# Designing a minibinder against an archaeal HxlR family regulator

The surface covered by this binder was a largely helical face of an archaeal HxlR family transcriptional regulator. Aliphatic side chains formed its middle, with tryptophans to one side and charged residues and a tyrosine near the C-terminus. The binder, an 80-residue helical protein, lay against it mainly through its first two helices.

Target sequence: MKESLIETTYSTEWSGIWQVLGCKWTFHILRFLAVQDAQFNQIQTAIDGLPASTLSTRLKALEEERIVSRTVEDSSPPTVEYSLTEKGTELAAIIEQIEELESRYA

Starting binder: SKLSKKEEEERREFLRGGFLKFYFKAKEELGMSDEEGLELLELFYQYILEKIESGELTEFDFDDETWNRLFNEFVRRVRS

Predicted complex (target, then binder):
Amino acid sequence: MKESLIETTYSTEWSGIWQVLGCKWTFHILRFLAVQDAQFNQIQTAIDGLPASTLSTRLKALEEERIVSRTVEDSSPPTVEYSLTEKGTELAAIIEQIEELESRYA
Amino acid sequence: SKLSKKEEEERREFLRGGFLKFYFKAKEELGMSDEEGLELLELFYQYILEKIESGELTEFDFDDETWNRLFNEFVRRVRS
Repeated sequence: MKESLIETTYSTEWSGIWQVLGCKWTFHILRFLAVQDAQFNQIQTAIDGLPASTLSTRLKALEEERIVSRTVEDSSPPTVEYSLTEKGTELAAIIEQIEELESRYA
Repeated sequence: SKLSKKEEEERREFLRGGFLKFYFKAKEELGMSDEEGLELLELFYQYILEKIESGELTEFDFDDETWNRLFNEFVRRVRS
């Protein structure tokens, strides 16, 4: 069953999403970016206990899956901002629905 | 109690991953629109909660095999 899902996802765009969705911290990162665009250190500071190496790995995976967009801003000094793509916004909406269901049935 | 609240948060984190997997699996395998997928997600959420409350699911730490079985059972129900 697990191998069957991996094989199906391996041939489609969903393989990276399965890996990322099962990881700790992913929901917190997506929720934060759904509220505001942010620099790396802003995300890390907002999410208690999130290691920098973990955040870096998650953001790279989310960018690869086109859930998060990384932009270099023309500021002094130049800064890097992360934002949700349209795909990322859809994912964040699903997360919000799950959270609403949790609240309703609490 | 604080212990009950902490345990509930851990349960929510585990279930959230499963429900996201359900949503995308349902859209891919059933060809559903976003709206249809969200409606199905709510029904599946209720289905899982009912099985937990009845004792049919005794642990929140069930594996991918159990998720796939429950997914298939639920899909057959919806299609019939």

Nothing was measured at the bench; every structure and outcome here came from a structure prediction model. Each mutant was built on, and compared with, the best design so far, called the template. Changes came in pairs, so their individual contributions remain inferences.

## E28→M + E42→D

Binder E28, on helix 1, lay against target W14 and hydrogen-bonded to it. E42, on helix 2, touched target L101 and formed a salt bridge with R104. The mutant was a better predicted binder and became the template.

M28 still rested on W14, where a nonpolar chain plausibly suited the ring. The shorter D42 kept both contacts and added packing and a hydrogen bond with target Y105. The pose also shifted, bringing binder E13 against target K24.

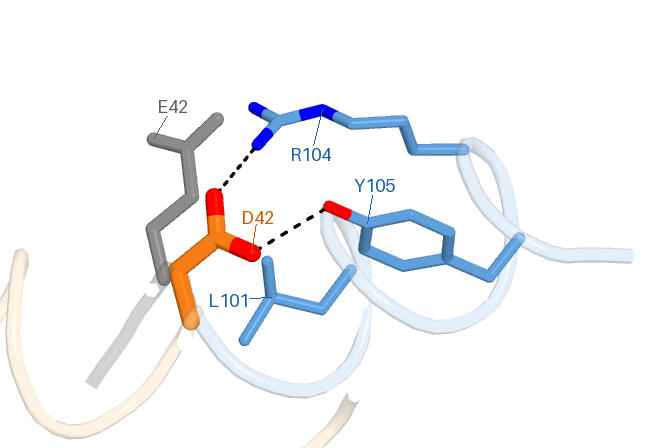
E42→D beside target L101, R104 and Y105, with the old side chain gray, the new one orange and the target's residues blue. Here and below, any dashes link polar atoms that lie close in one sampled model; a bond that most other predictions lack is treated as absent in the text.

## R12→V + R79→Y

R12, on helix 1, leaned on target E102, while R79, on helix 3, only grazed target K2. The pair was computed to be unfavorable. The model could not place this mutant reliably, but removing a positive charge beside E102 may have mattered.

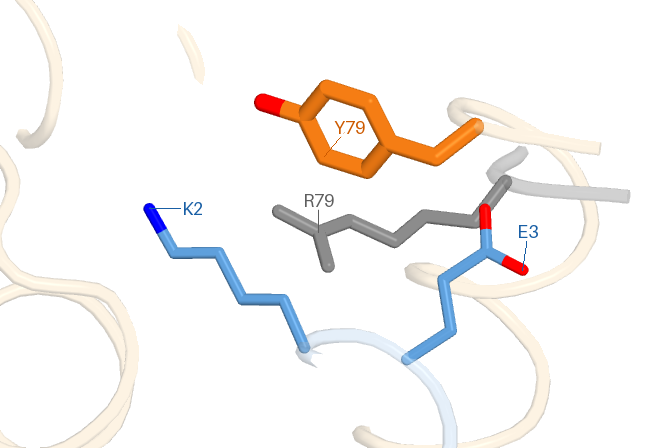
R79→Y near target K2 and E3.

## E13→L + Y45→H

E13 touched target K24 and H28, hydrogen-bonding to the latter. Y45, on helix 2, covered target L101, E102 and Y105. The calculation strongly disfavored this mutant, and its docking was uncertain. Leucine cannot make that hydrogen bond, and histidine offers less nonpolar surface than tyrosine, so either could have been responsible.

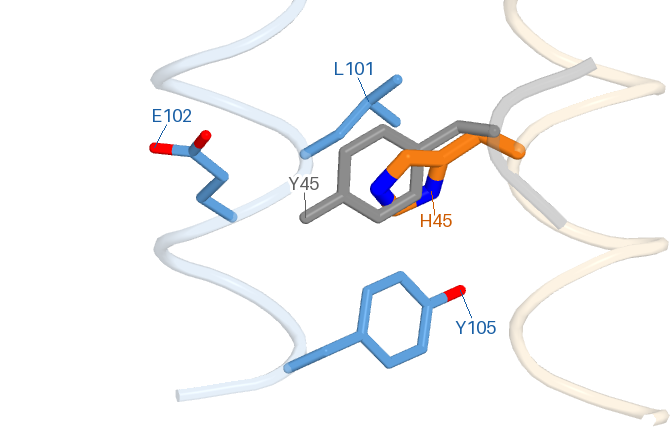
Y45→H with target L101, E102 and Y105.

## L38→V + L49→W

These helix 2 leucines met target Q97 and Y105, respectively. The result was a far poorer predicted binder, with no dependable orientation. Valine favors helices less than leucine does, and tryptophan may have been too bulky beside Y105.

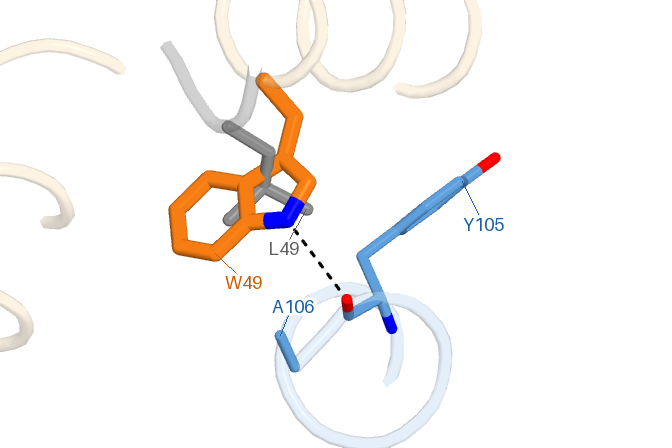
L49→W beside target Y105 and A106.

## R16→L + N68→E

R16, on helix 1, lay against target F27 and made a salt bridge with E102. N68, on helix 3, only brushed target W18. By the score, the mutant was far inferior. Its placement was unresolved, though leucine would necessarily give up the salt bridge.

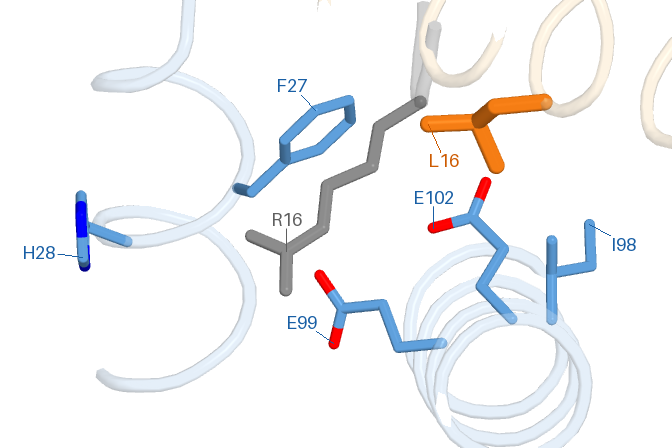
R16→L among target F27, I98 and E102.

## Y45→W + R76→Y

Y45 spanned target L101, E102 and Y105, and R76, on helix 3, was salt-bridged to target E3. This combination was computed to be highly unfavorable and yielded no trustworthy complex. The larger ring may have fitted badly, and tyrosine could not replace the charge pair.

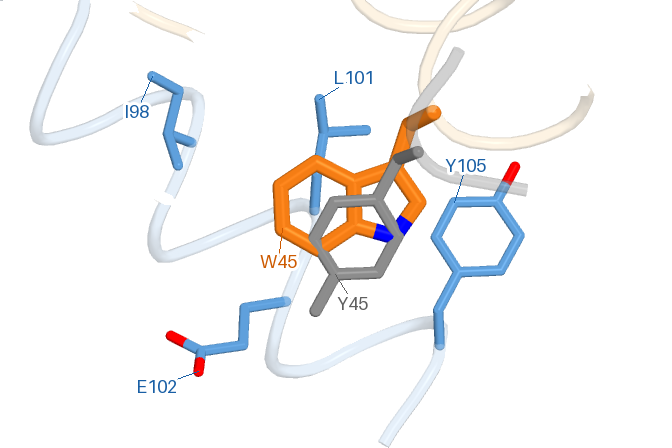
Y45→W against target L101, E102 and Y105.

## R16→E + F24→L

R16 contacted target F27 and E102, and F24, further along helix 1, rested on target W14. Predicted binding was much poorer, and the arrangement was left in doubt. Glutamate would probably repel E102, while leucine would remove a ring from an aromatic neighborhood.

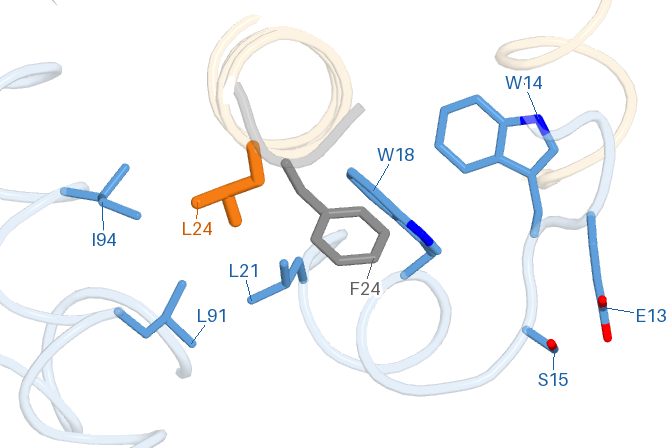
F24→L near target W14, W18 and L21.

## Y23→Q + K27→L

On helix 1, Y23 sat on target I94, and K27 came just within reach of target E90. The calculation went heavily against the pair, without settling on a binding mode. Glutamine would be a poorer cover for the nonpolar I94, and leucine would offer E90 no countercharge.

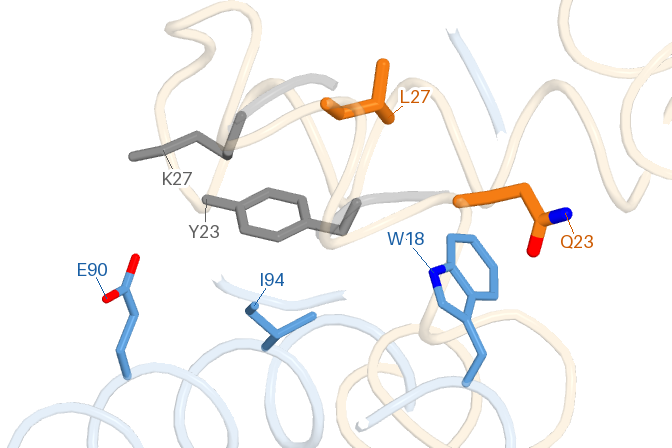
Y23→Q + K27→L, overlaid on the earlier design's pose, with target W18, E90 and I94.

## R16→Q + F24→I

The template's R16 bridged target F27 and E102, and its F24 touched target W14. This mutant scored as far inferior and could not be docked with assurance. Although glutamine is polar, it lacks arginine's charge and reach, and isoleucine is smaller than the ring it replaced.

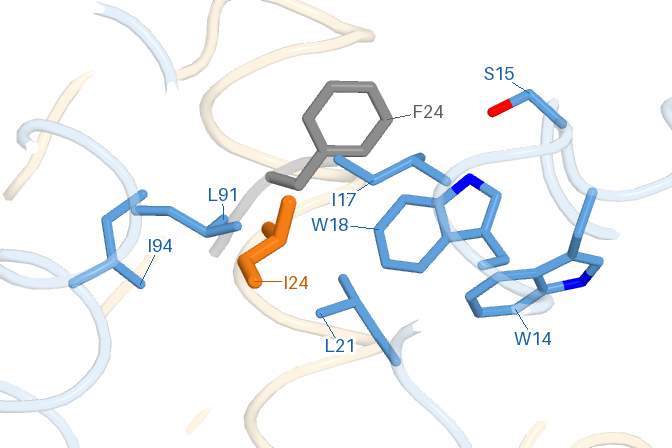
F24→I near target W14, W18 and L21.

## K27→E + L49→H

K27 had marginal contact with target E90, and L49 lay on target Y105. Together the changes were strongly disfavored by the calculation. No clear interface emerged; an acid near E90 and a more polar partner for Y105 were both plausible costs.

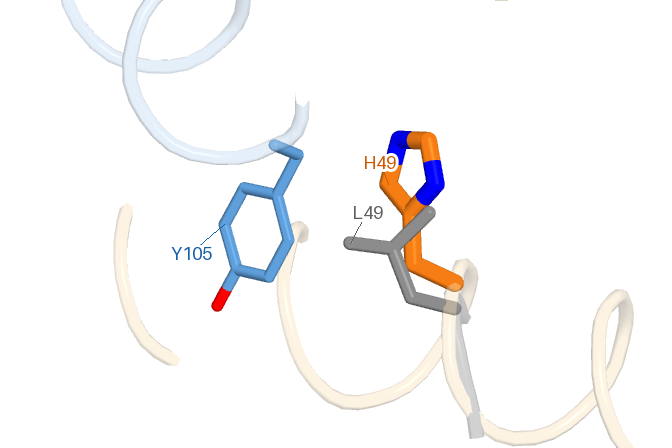
L49→H beside target Y105.

## Y45→W + R79→G

Y45 lay across target L101, E102 and Y105, whereas R79 scarcely reached target K2. The mutant was a poorer predicted binder, again of uncertain placement. Tryptophan at 45 had now fared badly with two different partners, suggesting that extra bulk did not suit this site.

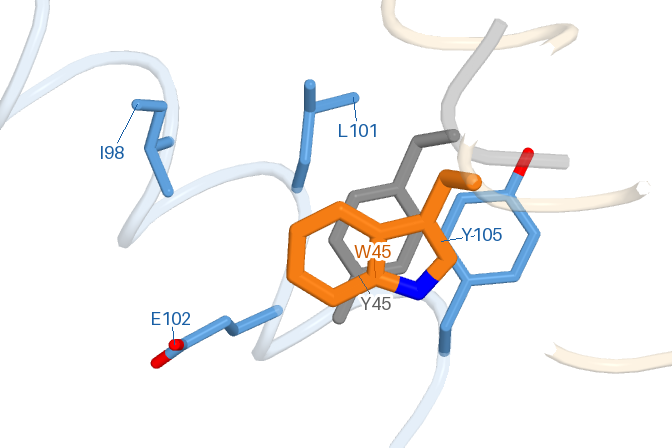
Y45→W with target I98, L101, E102 and Y105.

## R16→Y + K21→N

R16 engaged target F27 and E102. Binder K21, on helix 1, touched target W18 and L21 and hydrogen-bonded to the W18 backbone. The pair was computed to be very unfavorable, leaving the geometry undetermined. Tyrosine would forfeit the salt bridge, and asparagine may have been too short to replace lysine.

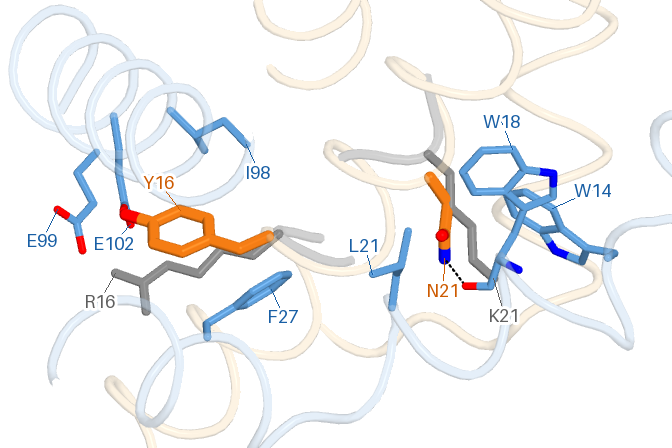
R16→Y + K21→N with target W18, L21, F27 and E102.

## E13→R + N72→S

E13 met target K24 and hydrogen-bonded to H28, while N72, on helix 3, had no persistent partner. A much poorer predicted binder resulted. The model gave no firm orientation, but arginine would bring like charge up to K24.

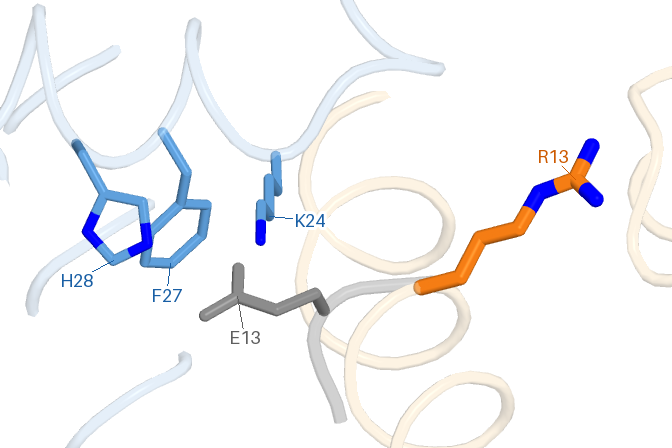
E13→R, overlaid on the earlier design's pose, near target K24, F27 and H28.

## R16→K + L20→M

R16 paired with target E102 beside F27, and L20 nestled among target F27, I94, I95 and I98. The score ranked this mutant far below the template, and its pose was unreliable. Because lysine kept the charge, either arginine's particular shape or leucine's fit in the hydrophobic center may have been important.

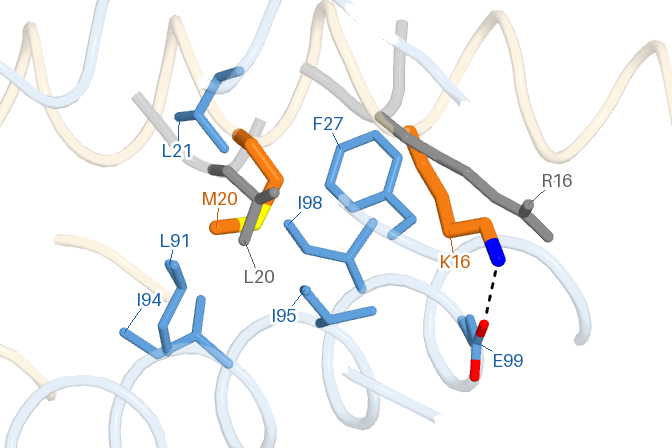
R16→K + L20→M among target F27, I94, I95 and I98.

## E13→D + G17→I

E13 contacted target K24 and H28, and G17, a helical turn away, hardly touched target L21. The calculation strongly favored this mutant, which became the template.

D13 kept the hydrogen bond to H28 and formed a salt bridge with K24. I17 reached target G22 and K24, apparently filling space that glycine had left empty. The pose shifted too: binder F24 gained target Y10 and W18, and binder K27 also met Y10. The gain may therefore have reflected reseating of helix 1 as much as either side chain.

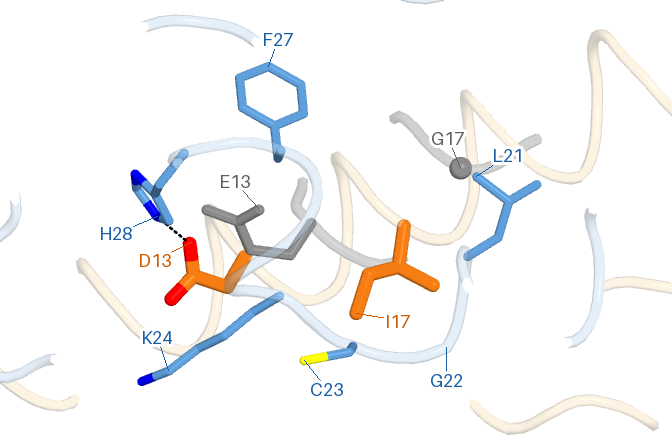
E13→D + G17→I with target G22, K24 and H28.

## F19→L + K21→Q

F19, on helix 1, rested on target I98, and K21 lay along target W18 and L21. This pair was computed to be favorable and was carried forward in the template.

L19 and Q21 kept the same partners, so their own contacts did not explain the gain. Elsewhere, binder I17 picked up target C23, L41 met target I98, and D42 packed against target Y105, perhaps because the helices settled more snugly.

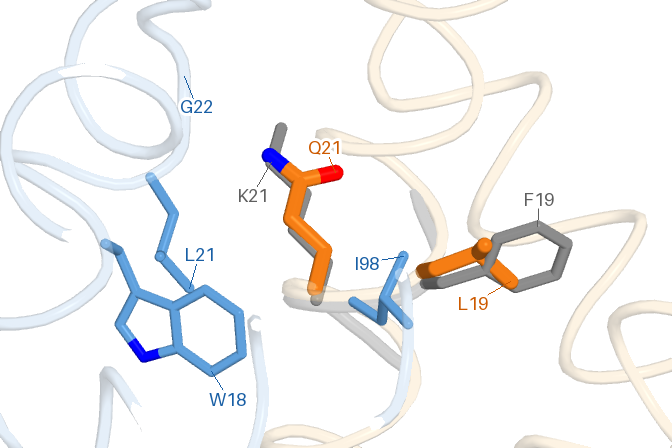
F19→L + K21→Q with target W18, L21 and I98.

## R16→E + L49→A

R16 still touched target F27 and paired with E102, and L49 still covered target Y105. The mutant was far inferior by the score, with no credible docking. Charge reversal beside E102 and the loss of most of leucine's surface were both likely penalties.

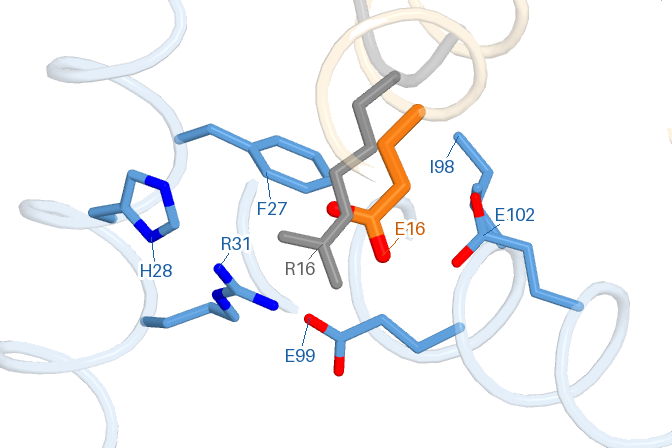
R16→E near target F27, R31 and E102.

## Q21→N + L49→K

Q21 spanned target W18 and L21, while L49 sat against target Y105. The calculation disfavored this combination.

The shorter N21 reached only W18, and K49 traded packing for a hydrogen bond to the Y105 backbone. Binder F24, L41 and Y45 also lost target Y10, I98 and E102, respectively. The new hydrogen bond apparently did not make up for the lost packing.

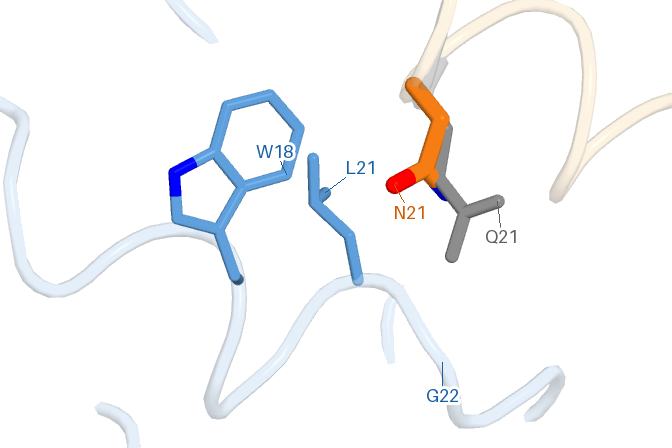
Q21→N beside target W18, L21 and G22.

## M28→F + Q46→P

M28 lay among target Y10, W14 and W18, and Q46, on helix 2, touched and hydrogen-bonded to target Y105. The mutant was a poorer predicted binder.

F28 kept the same neighbors, but P46 touched Y105 without the hydrogen bond. Binder D42 also lost its hydrogen bond to Y105, and L41 left target I98 and L101. Proline may have distorted helix 2, although F28 could not be excluded as a cause.

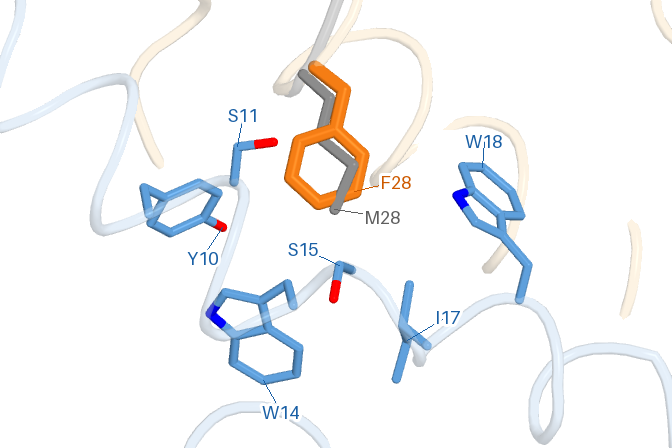
M28→F among target Y10, W14 and W18.

## The resulting design

The best design carried E13→D + G17→I + F19→L + K21→Q + E28→M + E42→D. It was a far better predicted binder than the start, with a confidently modelled interface.

Final binder: SKLSKKEEEERRDFLRIGLLQFYFKAKMELGMSDEEGLELLDLFYQYILEKIESGELTEFDFDDETWNRLFNEFVRRVRS

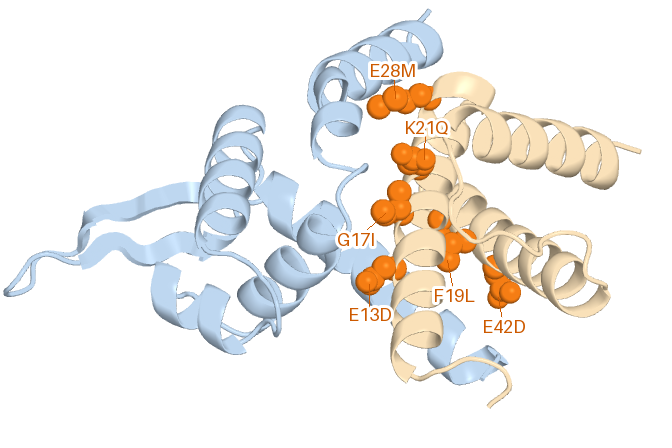
The final complex, with the target pale blue, the binder pale orange and side chains that differ from the start as orange spheres.

## What this target wants

The predictions favored a nonpolar center, with binder L19, L20, Y23 and L41 covering the patch around target I94, I95, I98 and L101. Beside it, binder F24 and M28 met target Y10, W14 and W18, I17 filled the space by the G22–C23 loop, and Q21 was long enough to span target W18 and L21.

Around the rim, they favored complementary charge: binder D13 at target K24 and H28, R16 at target E102, and D42 at target R104. Target Y105 was best served by packing from binder Y45 and L49 and hydrogen bonds from D42 and Q46.

Every mutant that replaced R16, L49, Y45 or F24 was disfavored, although always alongside a second change. The predictions also argued against like charges facing target K24 or E102, asparagine at binder position 21, and proline within helix 2.